# Shaping a nanobody against a DUF3558 domain-containing protein

An arginine stands out on the strands of this site, a long, positively charged side chain on a surface that also offers phenylalanines, an aspartate and glycine-containing loops. The target is a DUF3558 domain-containing protein from Crossiella, and the binder is a 118-residue nanobody. Every structure and binding effect here is a model's prediction, and none is an experimental finding.

Target sequence: MPDRRLLATALVLAFGLAGCGGGNAAPTTVATATSQATTSAAATKPARPRSLDLTSVVACELLSEQQRSALGVDQPPKPGHSTTFDADDCFFLNRAENTNFFLVPISKQGIERFAPGRVNGEVRQVSVSGYPGYEVWTEVAPGSQFCTVQVDVADGQVLRAHYAEGGRKQPLGREELCKRASRVAEAALVTLSRK

Starting nanobody: QVQLVESGGGLVQAGGSLRLSCAASGSTLGNYNLGWYRQAPGKERELVAAIYVTYDSTYYADSVKGRFTISRDNAKNTVYLQMNSLKPEDTAVYYCAAWNFELATAYWGQGTQVTVSS

In silico complex, binder last:
């Protein structure tokens, strides 16, 4: 006759999940200390080296010809528009390798849009040239995968790099795609830092 | 939600032609990258041809260049793969896909078998 008594003790929530489940720190925890524990805020939002403004950026100018060549881009950059982010973007293609990427300077939405639970895919916290960000990996099919890196460049603004592959006999795999997404973001950050 | 239904697969002699169709319902294809993938027994699924939504450009795997043509008809909400000069090596299950990288969203058909006999 298991369950009915549990209902009667709803008041027990006093110890709820918080405590025991992980409460190893439990109790006290909270101490107090004030809330130094809340300094965990520091652990959740590393500072930017500086703010970078995206509001007047032309997406296809984020990479110089030299940067595009170093990243393997072998087709002309293609300007476009993301209706999802209401931002002009740029598409870059490596036809010889069957890889591609987008750069999306988002000036109307901040990094919080890309936090865990807000996006589809596996999310990791990352740092790109000292900027905090989120890495999101998604697989469309074996050998057709993509990774995105969202860089926290300013309040309400995000630099997004989206790197994908398809049609490859040997998939690059998650680690390489995400490394390349970060490398694209790093290159764009170099350009933005010179402004 | 987008649903994709392939048709047009079958058995064909080497050197023959087939046209695969992929009809979409539930949303229009205009905002999606569109592609045909194939998977032969014991092999990984590979991208065969694609249309990228943000530019007027197509991709073809080297093994099918000059033989296959991807196209779409937005009025019919349908993507096609014209397959000419078929080879036994083209034998696979062919899948239609539509994906939007910005939303990390991808939709797949159930596949249609293409078998090319000698």
């Amino acid at each position: 006759m298991p369950d009915r008594r549990l209902l009667a003790t709803a008041l027990v929530l006093a110890f709820g999940l918080a405590g025991c489940g992980g409460g190893n720190a439990a109790p006290t925890t909270v101490a107090t200390a004030t809330s130094q524990a809340t300094t965990s805020a520091a652990a959740t939002k590393p500072a930017r080296p500086r703010s970078l403004d995206l509001t007047s950026v032309v997406a296809c100018e984020l990479l110089s010809e030299q940067q595009r060549s170093a990243l393997g881009v072998d087709q002309p950059p293609k300007p476009g528009h993301s209706t999802t982010f209401d931002a002009d973007d740029c598409f870059f293609l490596n036809r010889a390798e069957n890889t591609n990427f987008f750069l999306v300077p988002i000036s109307k939405q901040g990094i919080e849009r890309f936090a865990p639970g807000r996006v589809n895919g596996e999310v990791r916290q990352v740092s790109v040239s000292g900027y905090p960000g989120y890495e999101v990996w998604t697989e469309v099919a074996p050998g057709s995968q993509f990774c995105t890196v969202q860089v926290d460049v300013a309040d309400g603004q995000v630099l997004r790099a989206h790197y994908a592959e398809g049609g490859r006999k040997q998939p690059l795999g998650r680690e390489e795609l995400c490394k390349r997404a970060s490398r694209v973001a790093e290159a764009a950050l170099v350009t933005l830092s010179r402004k | 939600q987008v649903q994709l239904v392939e048709s047009g697969g079958g058995l064909v002699q080497a050197g023959g032609s087939l046209r695969l169709s992929c009809a979409a319902s539930g949303s229009t294809l205009g905002n999606y990258n569109l592609g045909w993938y194939r998977q032969a027994p014991g092999k990984e699924r590979e991208l065969v041809a694609a249309i990228y939504v943000t530019y007027d450009s197509t991709y073809y795997a080297d093994s099918v260049k000059g033989r296959f043509t991807i196209s779409r008809d937005n009025a019919k909400n349908t993507v096609y793969l014209q397959m000419n000069s078929l080879k036994p090596e083209d034998t696979a299950v062919y899948y239609c896909a539509a994906w939007n990288f910005e939303l990390a969203t991808a939709y797949w058909g159930q596949g249609t078998q293409v078998t090319v006999s000698s």

Numbering runs sequentially along each chain and follows no antibody scheme. Replacements are always in the binder, and each variant is built on the running best and compared with it. The starting design has no reliable docking position.

## 1. E102N

Set against the running best, the E102N variant comes out behind in predicted affinity. The replacement trades a negative charge in CDR3 for a shorter, neutral amide. Neither design docks convincingly, so contacts cannot explain the loss, and E102 stays.

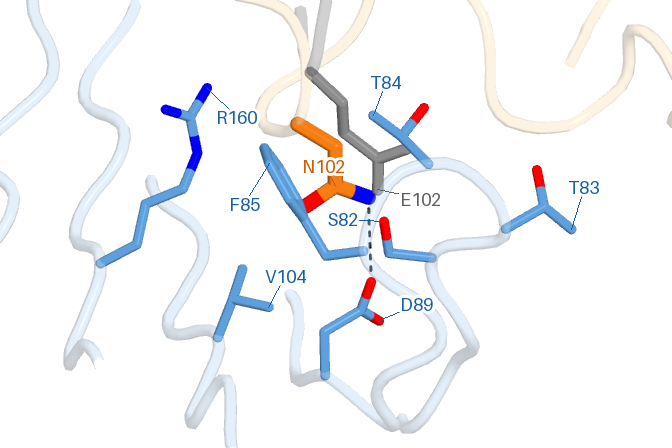
E102N with target S82, T84, D89 and R160; in the close-ups, the old side chain is gray, the new one orange and the target's residues blue. Each close-up shows one of several predicted models, with close polar atoms joined by dashes; some don't hold up in repeat predictions, and the text doesn't count them.

## 2. L103F

L103F registers as making little difference to predicted affinity. An aromatic ring replaces a branched hydrophobic side chain in CDR3, but the binder's placement remains uncertain. The starting design is still the running best.

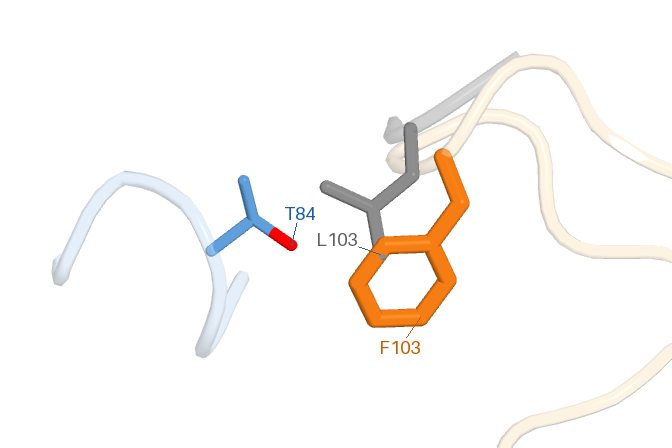
L103F with target T84.

## 3. Y52W

Y52W is computed to have essentially no effect on binding. The larger ring system in CDR2 yields no trustworthy pose, so there are no contacts to interpret, and it is not kept.

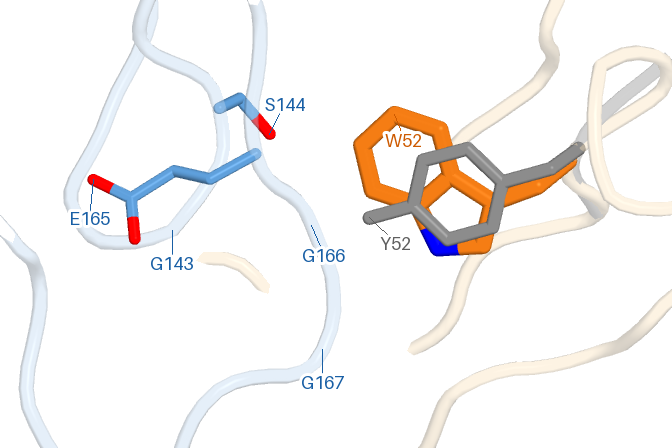
Y52W with target S144, E165 and G166, the old binder laid onto the new pose.

## 4. T54V

For T54V, the binding prediction is about unchanged. Swapping a hydroxyl for a methyl makes this CDR2 side chain more hydrophobic at much the same size. Docking stays unresolved, and T54 remains.

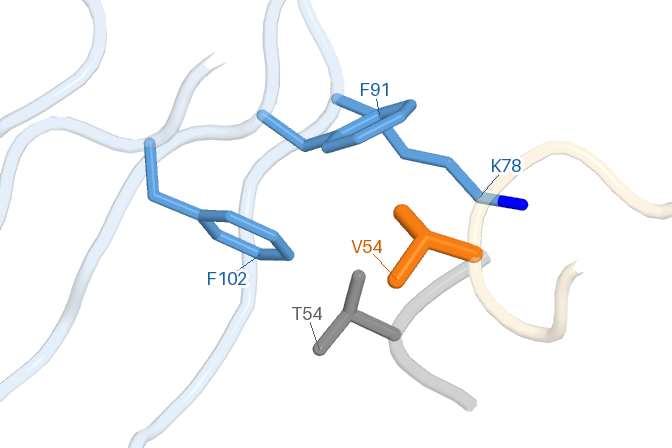
T54V with target K78, F91 and F102.

## 5. A104Q

Relative to the running best, A104Q seems to favor complex formation in the model, and the variant is carried forward. The binder now takes a definite position. In CDR3, Q104 lies against target N120 and V136 and hydrogen bonds to target T138, T148 and R160.

Alanine offers only a methyl group, whereas glutamine reaches farther and can both donate and accept hydrogen bonds. That suits a patch of hydroxyls beside an arginine, and it probably anchors the loop.

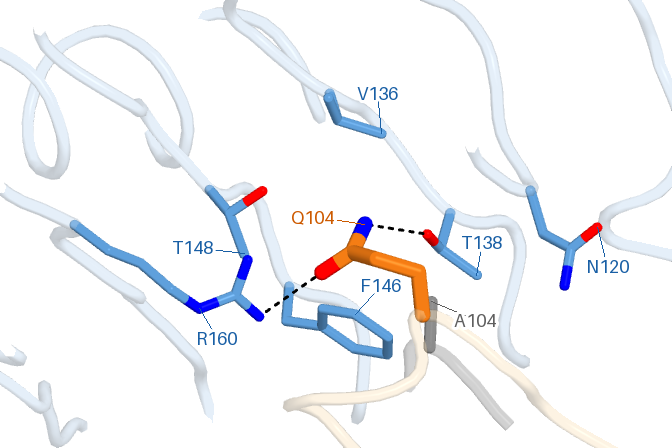
A104Q with target N120, V136, T138, T148 and R160.

## 6. E102D

The predicted affinity of the E102D variant comes out about even with the running best. Binder E102 hydrogen bonds to target S82 and T84 and rests against F85, but sits close to the like charge of target D89.

The shorter aspartate avoids that clash and keeps the S82 bond and the packing against T84 and F85, while giving up the T84 hydrogen bond. Gain and loss may cancel, and E102 stays.

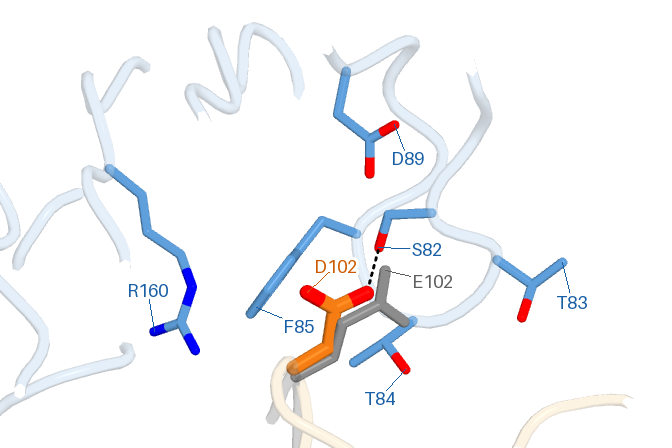
E102D with target S82, T84, F85 and D89.

## 7. Y52F, N100H and F101Y

Together, Y52F, N100H and F101Y signal a gain in predicted affinity, and all three join the running best. In CDR2, Y52 only grazes target G166, while F52 settles against it. In CDR3, H100 brushes target T84 and F146, where the binder's asparagine had no lasting contact.

Binder Y101 keeps the old ring's contact with target F102 but not its packing against F146, H162 and A164, and its backbone hydrogen bond moves from R160 to H162. Elsewhere, binder Q104 bonds to the backbone of target F146, and framework Y37 trades a bond to target S144 for contact with P142. With such mixed changes, no single replacement can take the credit.

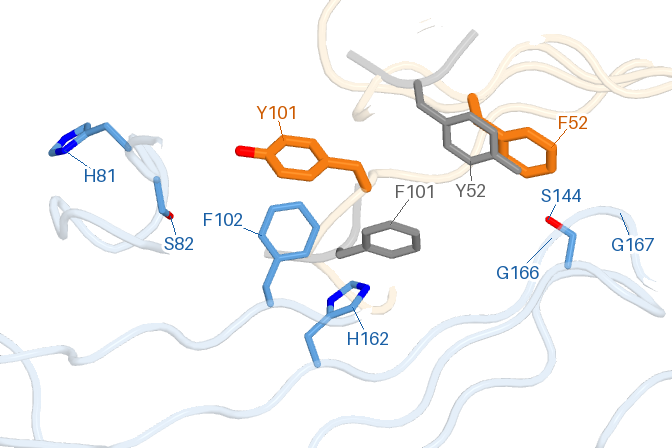
F101Y and Y52F with target F102, H162, G166 and G167.

## 8. T54R

T54R is predicted to be strongly favorable and is kept. Threonine at this CDR2 position touches only target F102. Arginine retains that contact, extends to target F91, forms a salt bridge with D89 and makes a backbone hydrogen bond with K78.

The likely reason is a double match: arginine's long hydrocarbon stem suits the aromatic rings, and its charged tip suits the acid. Elsewhere, binder N31 gains a bond to target T83, and Q104 loses its bond to the F146 backbone.

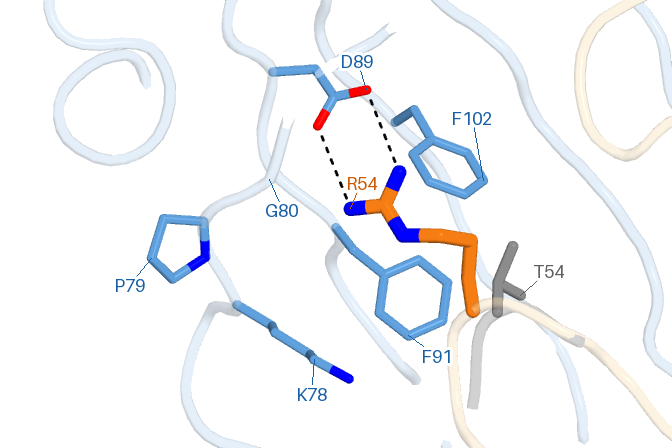
T54R with target K78, D89, F91 and F102.

## 9. E102D

For E102D on this background, the binding prediction is improved, and the variant becomes the running best. Binder E102 again sits near target D89, bonding to S82 and T84 and, through the backbone, to R160. D102 keeps the S82 bond, nestles against T84 and F85, avoids D89 and forms a salt bridge with R160.

Binder Y101 regains target F146 and its backbone bond to R160, and R54 reaches target G80, although binder N31, W99 and L103 give up contacts. The same replacement was neutral in variant 6, where the salt bridge did not form. The intervening replacements may have positioned the loop so that the shorter acid can meet the arginine.

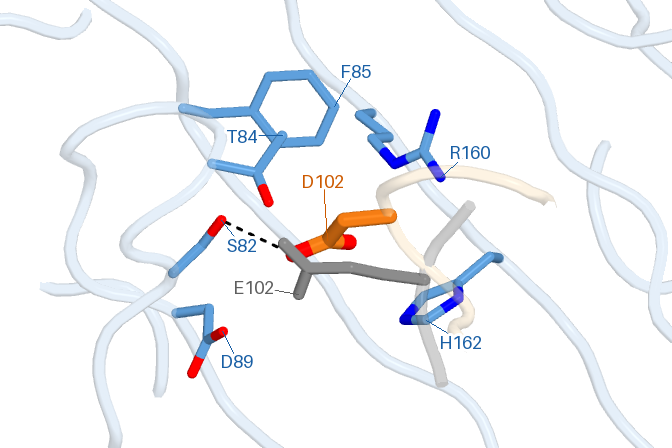
E102D with target S82, T84, F85, D89 and R160.

## 10. F52L, V53P and H100Q

Relative to the running best, F52L, V53P and H100Q seem to strongly disfavor the modelled complex, and they are dropped. In CDR2, leucine loses the ring's contact with target G166, and proline skims K78 where valine skimmed F91 and F102. In CDR3, Q100 bonds to target T83 in place of histidine's light contacts.

The pose shifts. Binder D102 gains bonds to target T84, but R54 leaves target G80, Y59 loses its bond to the G167 backbone and W99 leaves S144. Proline's constrained backbone or the missing ring could be responsible, but the effects cannot be separated.

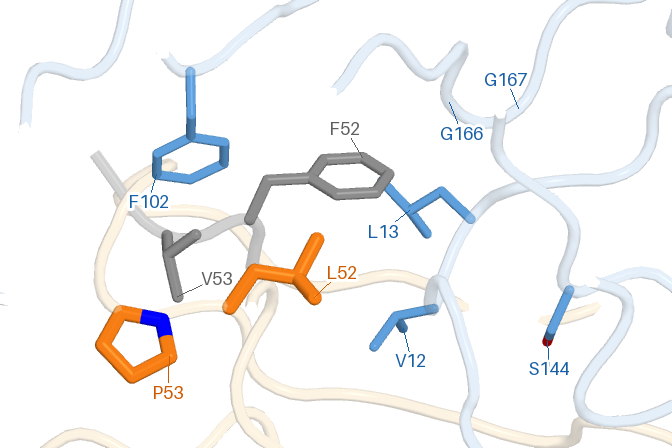
F52L and V53P with target F102, S144, G166 and G167.

## 11. R54Y and Y101D

The variant with R54Y and Y101D comes out far behind in predicted affinity and is not kept. Tyrosine at 54 still lies against target F91 and F102 but loses the D89 salt bridge and the links to K78 and G80.

Binder Y101 had covered target F102, F146, H162 and A164, whereas aspartate engages only H162. Both the missing positive charge and an acid placed on a largely nonpolar patch plausibly contribute.

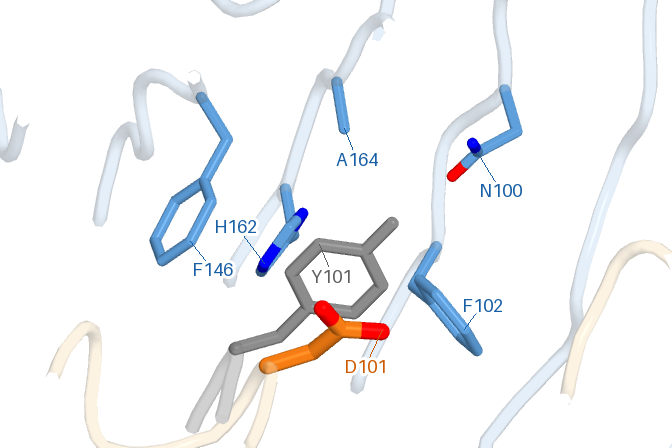
Y101D with target F102, F146, H162 and A164.

## 12. F52Y

F52Y registers as a loss in predicted affinity, so F52 stays. The ring still rests on target G166, and tyrosine adds hydrogen bonds to target S144 and the G167 backbone. However, binder R54 loses target G80, and D102 loses its salt bridge with R160.

Accommodating the hydroxyl may nudge the binder away from more valuable interactions. New hydrogen bonds have to be weighed against changes across the whole interface.

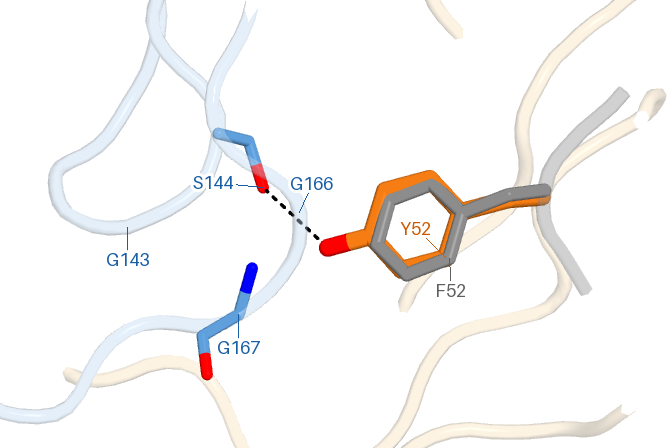
F52Y with target S144, G166 and G167.

## 13. R54I and Y101G

R54I with Y101G is computed to be strongly unfavorable and is discarded. The binder no longer has a dependable pose. Isoleucine cannot pair with target D89, and glycine has no side chain to cover target F102 and F146. As in variant 11, both positions change at once, so their shares of the loss are unknown.

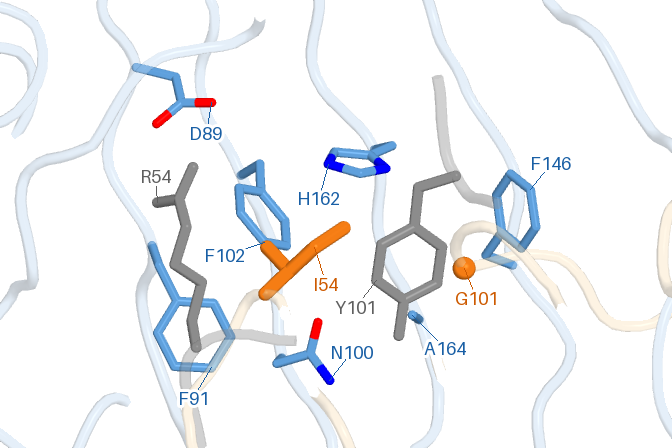
R54I and Y101G with target D89, F91, F102 and F146, the variant laid onto the earlier design's pose.

## 14. N31D and T105V

For N31D with T105V, the binding prediction is improved, and both are carried forward. In CDR1, aspartate grazes target T83 just as asparagine did. In CDR3, T105 only brushes target N120 and V140, while valine sits firmly against N120.

Binder F52 extends to target G167 and V53 closes on target F102, though Y59 loses its bond to the G167 backbone. Snugger packing may explain the gain, but an effect of the added charge cannot be excluded.

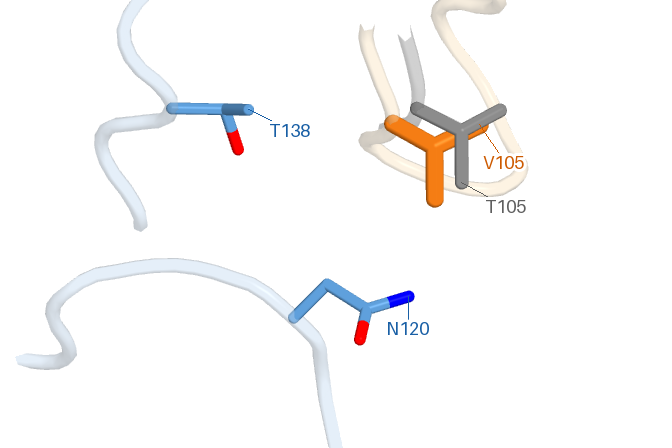
T105V with target N120 and T138.

## 15. N33T, R54N and Q104G

Relative to the running best, N33T, R54N and Q104G seem to disfavor the modelled complex, and none is kept. Position 33 in CDR1 has no persistent contact either way. N54 bonds to the backbone of target H81 but gives up the salt bridge and aromatic contacts. G104 has only a backbone bond to target N120 in place of glutamine's network.

The pose shifts, with binder D31 bonding to target T83 and T84 while F52 and V53 lose their packing. The new bonds apparently cannot make up for the shortened side chains at 54 and 104.

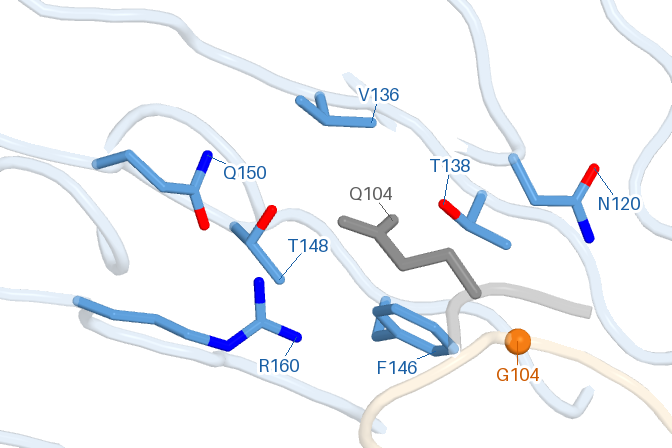
Q104G with target N120, T138, T148 and R160.

## What the predictions favor

The best design is variant 14, carrying N31D, Y52F, T54R, N100H, F101Y, E102D, A104Q and T105V. It has a confidently modelled interface and is predicted to bind far better than the start.

Final nanobody: QVQLVESGGGLVQAGGSLRLSCAASGSTLGDYNLGWYRQAPGKERELVAAIFVRYDSTYYADSVKGRFTISRDNAKNTVYLQMNSLKPEDTAVYYCAAWHYDLQVAYWGQGTQVTVSS

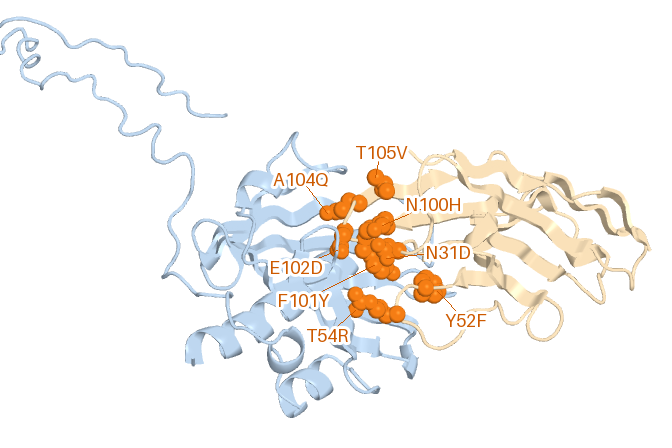
The final complex, with the target pale blue, the binder pale orange and the side chains that differ from the start as orange spheres.

The clearest preferences come from single replacements. The predictions favor glutamine at binder position 104 for the polar patch of target T138, T148 and R160, and arginine at 54 to cross target F91 and F102 and pair with D89. At 102 they favor aspartate, provided the loop lets it reach target R160. At 52, phenylalanine is preferred to tyrosine against the target's glycine loop.

An aromatic ring at 101 and valine at 105 fit well, though neither is tested alone. Unchanged binder residues complete the interface: Y55 lies on target F91 and L93, D56 pairs with target K78, and W99, A106 and framework Y37 and W108 cover the target loop around V140 to S144.

The predictions argue against giving up the arginine at 54 along with the ring at 101 or the glutamine at 104, and against combining leucine at 52, proline at 53 and glutamine at 100. They also caution against extra hydrogen bonds that come at the cost of established salt bridges and packing.